Designing an antibody against a Kocuria XRE family regulator

An aspartate stands out on one helix of the target, its charged side chain surrounded by small alanines and glycines. The protein is an XRE family transcriptional regulator from Kocuria, possibly just one domain of it, and the binder is an antibody Fv.

Target sequence: MQYLRSVLPHGTISVMTTHKQLALSIRSRMALRDMTQAGLADAIGMGRSALSARMGGSREFTFSELQAIAAALGVSLRDLLPATEEEQR

Starting design: VH: EVQLVESGGGLVQPGGSLRLSCAASGFTDGVSSFHWVRQAPGKGLEWVAVIHPLNSRTAYADSVKGRFTISADTSKNTAYLQMNSLRAEDTAVYYCARRVYTGGYRTEYWGQGTLVTVSS VL: DIQMTQSPSSLSASVGDRVTITCRASQDIDYLLAWYQQKPGKAPKLLIYSAKKLYSGVPSRFSGSGSGTDFTLTISSLQPEDFATYYCQQYSFSGSTFGQGTKVEIK

Here is the predicted structure of the unmutated complex.
Amino acid sequence: MQYLRSVLPHGTISVMTTHKQLALSIRSRMALRDMTQAGLADAIGMGRSALSARMGGSREFTFSELQAIAAALGVSLRDLLPATEEEQR
Amino acid sequence: EVQLVESGGGLVQPGGSLRLSCAASGFTDGVSSFHWVRQAPGKGLEWVAVIHPLNSRTAYADSVKGRFTISADTSKNTAYLQMNSLRAEDTAVYYCARRVYTGGYRTEYWGQGTLVTVSS
Amino acid sequence: DIQMTQSPSSLSASVGDRVTITCRASQDIDYLLAWYQQKPGKAPKLLIYSAKKLYSGVPSRFSGSGSGTDFTLTISSLQPEDFATYYCQQYSFSGSTFGQGTKVEIK
């Protein structure tokens, strides 16, 4: 059993390992698709500054926002989220 | 195959109300939004409203704010436009469009439009 | 809010001509600009999105360029089926705005 539990939301998801790892996962997948942060904001129906705040870590992503990001990038939510050290065992 | 069917257009008096429907059939992967776009006779395109069903975010053109409400029923894959306090300048063909992003690509579907006439 | 100014409002051209239509945004919209073609009595048809990405099924004679505030649609060799009205659309903020349109007519 993980000592860091996934937080399943009332619309909010906590970063499972680090915020930096989640943001990197999103940025790397955007780069592969030639998608800007403004383009991602449009795709998921989020304001550009609101997405910037989530990517920078001053606001958390909600579960529905992460679902939308994963769908826009053509990956599962599980593949978007970084694995924890416990999950890699 | 994805298909959009609009309904609910017709003739209405000024100050009246109409509800437009946009039923989407067929399945697509990705994140989608529904848009209403209208075109008055002999005029250009005017964007009206959007809904992002997954997070329920909406936006409206200034010309319709406070009078029109966009909504979605995800179980029916259908978007709606409730139009209240209708004015003569709302007379137009109303198009429904569905925009889908997946894998960084955009796919877009349009209905054939439904005519709304606001006249005494 | 964001204004989209298309130029020209109309143009006359012959089959085989190179056609250029421009669109200017009143604010920086990044690459979030689409080009549409519309023929009378029909729904608009997406040609280009993200300023330069060709939509599936659109002929390669159509191309888009630009970023920020200044954008161009080019038709490299006009065909008979290309006589239509063309619209740009910004979608970089929660809402959207179309340009006023450019009618491309036979000379």

Binder residues are marked VH or VL and numbered sequentially along each chain; unmarked residues are the target's. Every structure and binding effect here is computed, and however believable, none has been measured.

At the start, VH R99, VH Y101 and VL Y91 gather around that aspartate, D42. Each variant is built on the current lead, initially the starting design, and compared with it.

What happens with VH Y101S, in CDR-H3?

Prediction: The swap is neutral. Tyrosine hydrogen-bonds to D42 and lies against A43 and A72, whereas serine only grazes A43, A71 and A72. VH G104 also loses its backbone hydrogen bond to A72. The contacts do not explain why these losses cost so little. The lead stays.

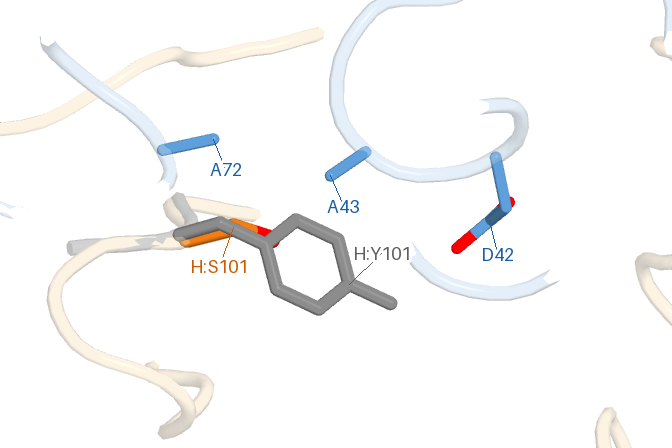
VH Y101S near target D42, A43 and A72, with the old side chain gray, the new one orange and target residues blue. Throughout, dashed lines are the polar contacts of just the one model drawn; the text counts only contacts that most of the models share.

What about the next residue along, VH T102Y?

Prediction: Predicted binding is stronger. Threonine merely brushes A71, A72 and G74, but tyrosine rests against G74, just past the end of a helix. Glycine leaves its backbone exposed, probably offering a good surface for a flat ring. This variant becomes the current lead.

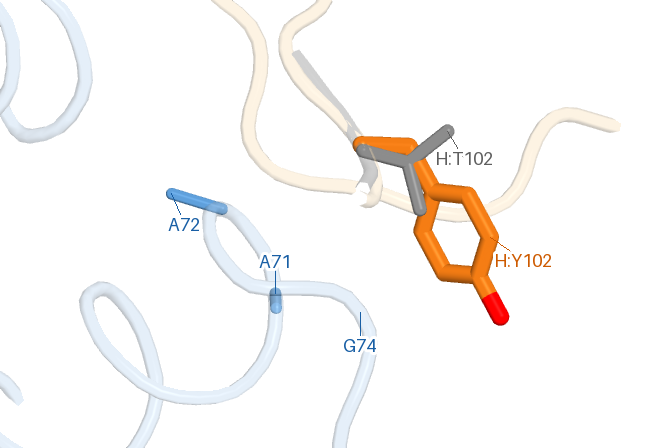
VH T102Y beside target A71, A72 and G74.

How do VH R57K, VH G104I, VL L32I and VL Y91W fare together?

Prediction: The predicted effect is strongly negative. In the lead, VH R57 and VH G104 hydrogen-bond to the backbones of G45 and A72, while VL L32 touches A38 and VL Y91 touches D42. The variant cannot be placed reliably on the target, so its contacts are unknown and no single swap can be blamed. It is dropped.

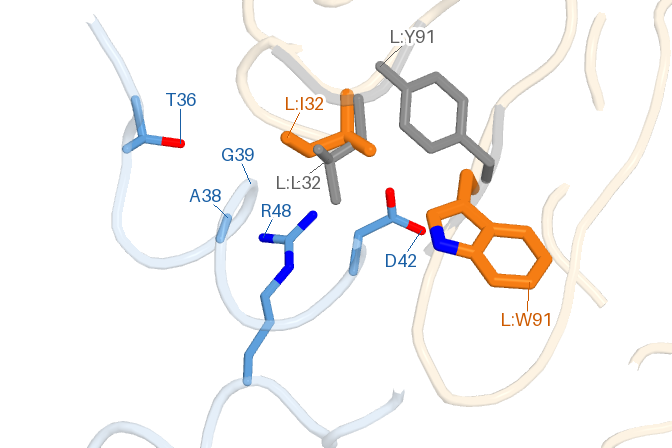
VL L32I and VL Y91W near target T36, A38, G39, D42 and R48, with the variant laid onto the earlier pose.

What follows from VH S33Q, VH L54F, VL I29V and VL Y31D?

Prediction: The set is predicted to be beneficial. In CDR-H1, VH Q33 reaches the backbone of D42 with a hydrogen bond, where serine had no steady contact. In CDR-H2, VH F54 extends leucine's contact with A68 to I44, S64 and E65, as suits a broader hydrophobic side chain.

In CDR-L1, VL V29 loses a faint contact with R48. VL D31 hydrogen-bonds to T36, which tyrosine only skimmed, and VL D30 trades its own bond to T36 for a salt bridge with R48. The credit cannot be divided, and all four swaps enter the current lead.

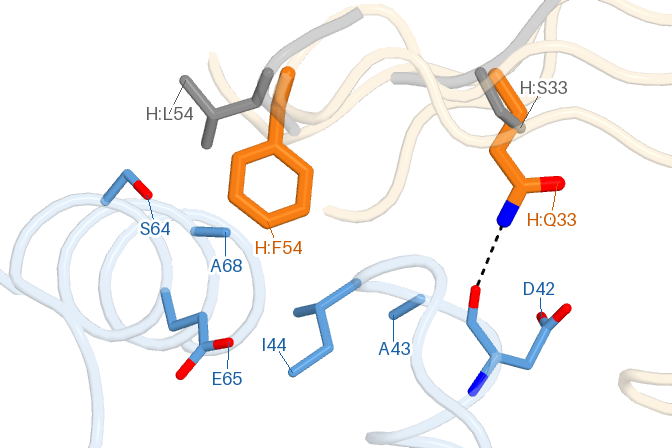
VH L54F and VH S33Q with target D42, A43, I44, S64, E65 and A68.

What if VH Q33S and VH F54L are combined with VH R99Y and VL D31N?

Prediction: Predicted binding is weaker. VH S33 gives up the bond to D42's backbone, VH L54 retreats to A68 alone, and uncharged VH Y99 cannot keep arginine's salt bridge with D42. VL N31 scarcely meets T36, and VL D30 lets go of R48. New hydrogen bonds from VH R57 to G45 and VL S92 to R48 apparently fail to compensate. The lead is unchanged.

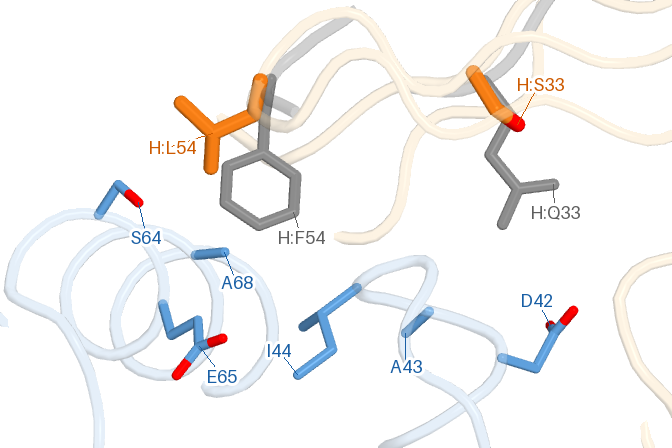
VH F54L and VH Q33S with target D42, A43, I44, S64, E65 and A68.

How does VH Y101M compare?

Prediction: The swap is predicted to be neutral. Methionine cannot keep the hydrogen bond to D42, but its flexible, nonpolar chain settles against M35, A43 and A72, and VH V31 gains contact with A43. As with serine, the tyrosine's bond seems dispensable. The lead keeps tyrosine.

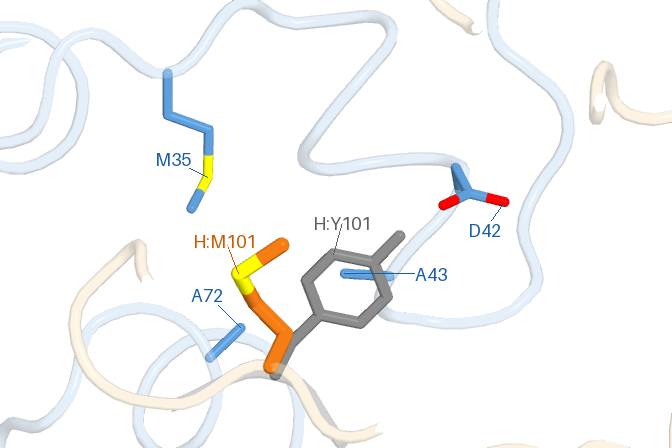
VH Y101M among target M35, D42, A43 and A72.

What comes of VH D29F, VH Q33S, VH R99K and VL S92D?

Prediction: Predicted binding is about the same. VH position 29 has no steady target contact before or after. VH K99 preserves the salt bridge with D42, and VL D92, in CDR-L3, forms a new one with R48. Meanwhile VH S33 loses the bond to D42's backbone, and VH N55 loses its bond to G45. Gains and losses may cancel, and none of these swaps is kept.

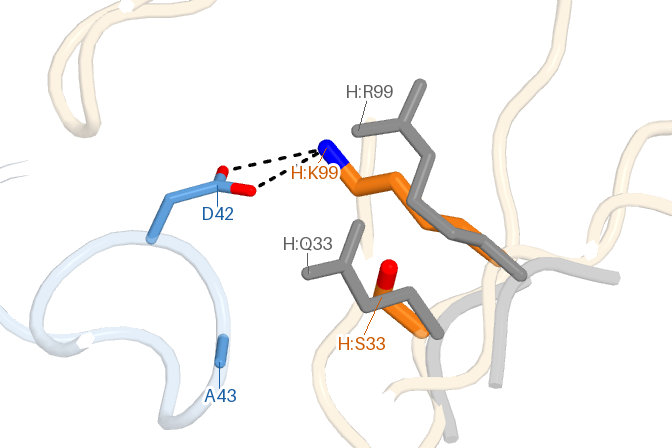
VH R99K and VH Q33S beside target D42 and A43.

And VH V31M, VH H52T, VL K53R and VL F93V?

Prediction: The predicted effect is negative. VH M31 loses valine's contact with A72, although VH T52 still meets G45 as histidine did. VL R53, in CDR-L2, bonds to the backbone of R33 alone, where lysine also held D34. VL V93 touches G47 but, unlike phenylalanine, misses M46. These small losses plausibly add up, despite VH R57 gaining contact with M46. The lead stands.

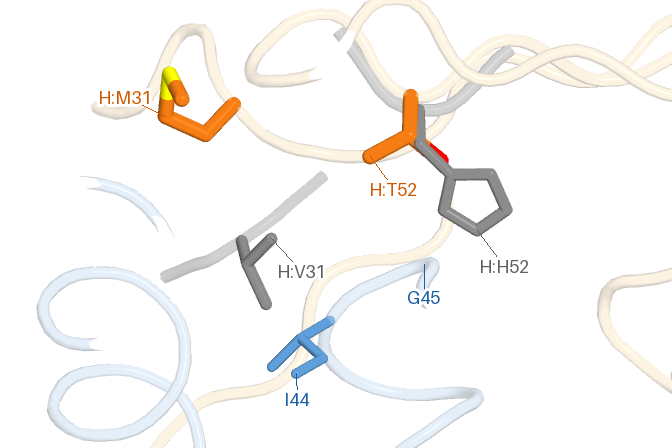
VH V31M and VH H52T near target I44 and G45, with the old binder laid onto the new pose.

What do VH G30F, VH Y101N, VH G104Y and VL Y91F do?

Prediction: Predicted binding is much weaker. VH F30 reaches Q67, where glycine only brushed A71. VH N101 keeps A43 but loses D42, and VL F91 hardly touches D42, which tyrosine lay against. VH Y104 leans on R33 in place of glycine's backbone bond to A72, and VH Y102 leaves G74. Since other swaps at VH position 101 are tolerated, the disturbed CDR-H3 tip is a likelier cause, though it is not isolated here. The variant is set aside.

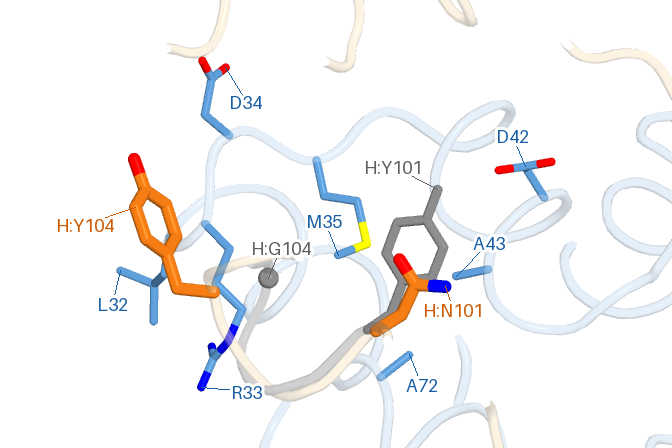
VH Y101N and VH G104Y with target L32, R33, D34, M35, D42, A43 and A72.

What is the effect of VH Q33K, VH R99Y, VH Y105R and VL D31N?

Prediction: Together they are predicted to be deleterious. VH K33 keeps the bond to D42's backbone and adds a salt bridge, while VH Y99 forfeits one. VH position 105 makes no steady contact either way. VL N31 again loses its hold on T36, VL D30 no longer lies against R48, and VL F93 leaves M46. Both variants pairing VH R99Y with VL D31N do worse, but either swap could be responsible. Nothing is carried forward.

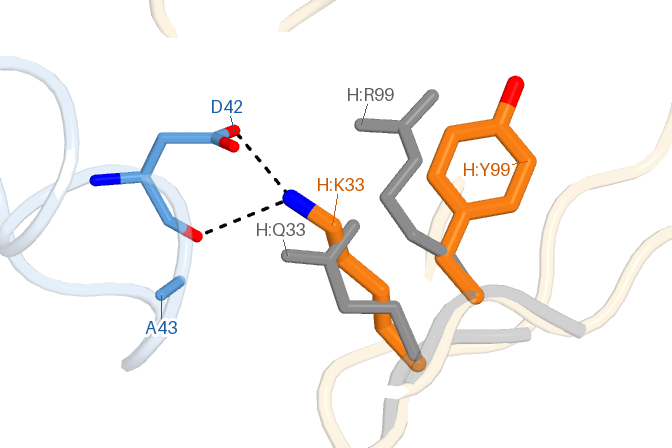
VH Q33K and VH R99Y beside target D42 and A43.

Where do VH H52L, VH F54L, VH R99K and VL K53R take the design?

Prediction: The set is predicted to be strongly deleterious. The antibody adopts a different pose: VH L52 meets A71 instead of G45, and VH L54 moves from the patch around A68 to G74. VH K99 and VL R53 lose steady contact with the target. Lysine at VH position 99 reached D42 in an earlier variant, so its loss here probably reflects the overall shift. The lead remains.

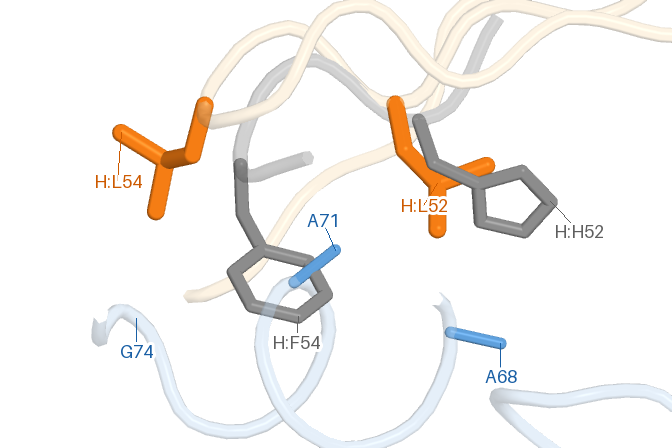
VH F54L and VH H52L near target A68, A71 and G74, with the old binder laid onto the new pose.

What does VH G104Q do alone?

Prediction: Predicted binding is weaker. Glutamine touches R33, but the backbone hydrogen bond to A72 disappears, and VH F54 shifts from E65 toward Q67. Glycine may allow a close approach or a loop shape that larger residues disturb, which would also fit the isoleucine and tyrosine variants. The bond alone is unlikely to explain it, since VH Y101S loses it without penalty. Glycine stays.

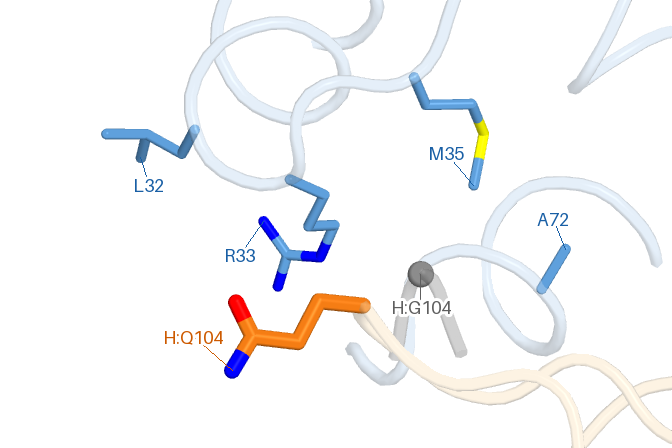
VH G104Q near target L32, R33, M35 and A72.

How does VL D30Y fare in CDR-L1?

Prediction: The predicted effect is negligible. Tyrosine lies against A38 and R48 just as aspartate does, and replaces the salt bridge to R48 with a hydrogen bond. A negative charge therefore seems optional here if a polar contact remains. The lead retains aspartate.

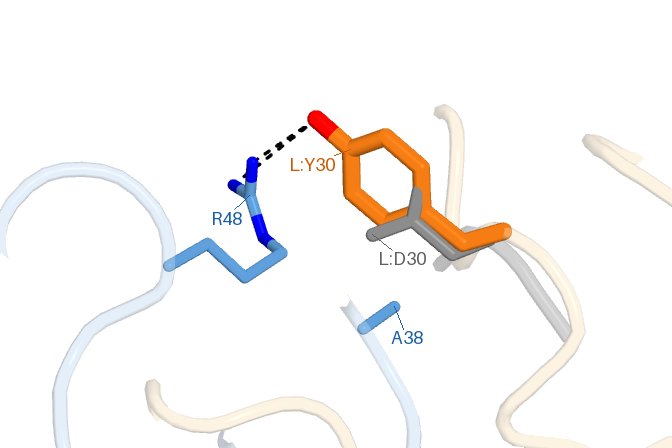
VL D30Y beside target A38 and R48.

What happens when VH Y101F removes just a hydroxyl?

Prediction: Predicted binding is essentially unchanged. Phenylalanine keeps A43 but loses the hydrogen bond to D42, and the VH R99 salt bridge goes too. These bonds may yield little net gain, perhaps because water can satisfy the carboxylate instead. The swap is not adopted.

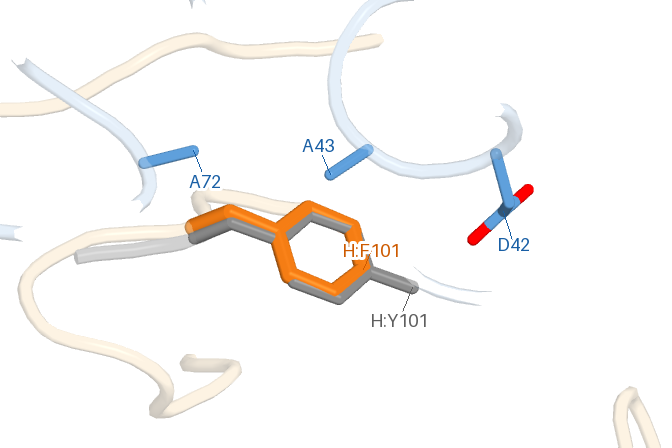
VH Y101F with target D42, A43 and A72.

What about VH R57T, in CDR-H2?

Prediction: The swap is predicted to be deleterious. Arginine lies against G45, whereas the shorter threonine makes no steady contact and the antibody changes pose. Arginine's long reach may help position the binder on this loop. The lead is retained.

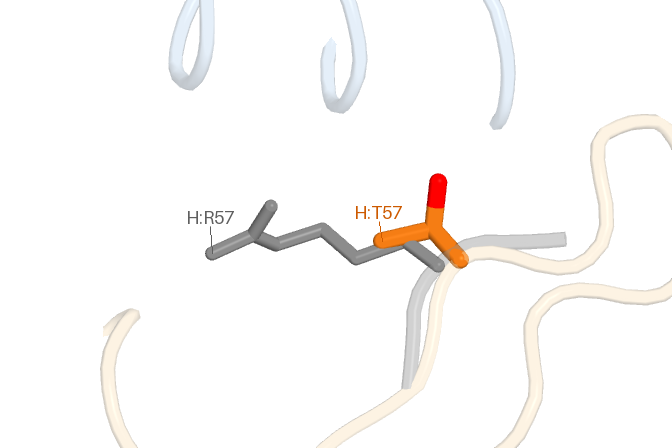
VH R57T, with the old binder laid onto the new pose and no target residue close enough to draw.

The best design carries VH S33Q, VH L54F, VH T102Y, VL I29V and VL Y31D. Its predicted binding is much stronger than the starting design's, and its interface is modelled with confidence.

Final design: VH: EVQLVESGGGLVQPGGSLRLSCAASGFTDGVSQFHWVRQAPGKGLEWVAVIHPFNSRTAYADSVKGRFTISADTSKNTAYLQMNSLRAEDTAVYYCARRVYYGGYRTEYWGQGTLVTVSS VL: DIQMTQSPSSLSASVGDRVTITCRASQDVDDLLAWYQQKPGKAPKLLIYSAKKLYSGVPSRFSGSGSGTDFTLTISSLQPEDFATYYCQQYSFSGSTFGQGTKVEIK

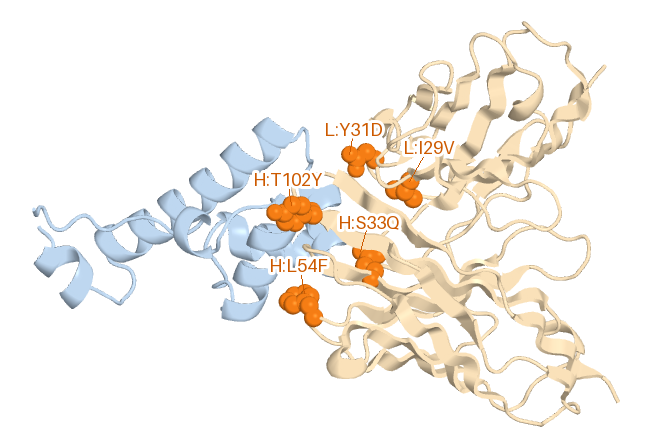
The final complex, with the target pale blue, the binder pale orange and side chains that differ from the start as orange spheres.

What does this target want from a binder?

The predictions most clearly favor an aromatic ring at VH position 102 against G74, glycine at VH position 104 beside A72, and a long arginine at VH position 57 by G45. Evidence from grouped swaps also favors phenylalanine at VH position 54 over I44 and A68, aspartate at VL position 31 for T36, and a positive residue at VH position 99 near D42. Glutamine at VH position 33 suits D42's backbone but may be replaceable.

Despite D42's prominence, VH position 101 tolerates serine, methionine or phenylalanine, and R48 accepts aspartate or tyrosine at VL position 30. The predictions argue against enlarging VH G104 or shortening VH R57 and, less certainly, against replacing VH H52, VL K53 or VL Y91, whose swaps appear only in unfavorable combinations.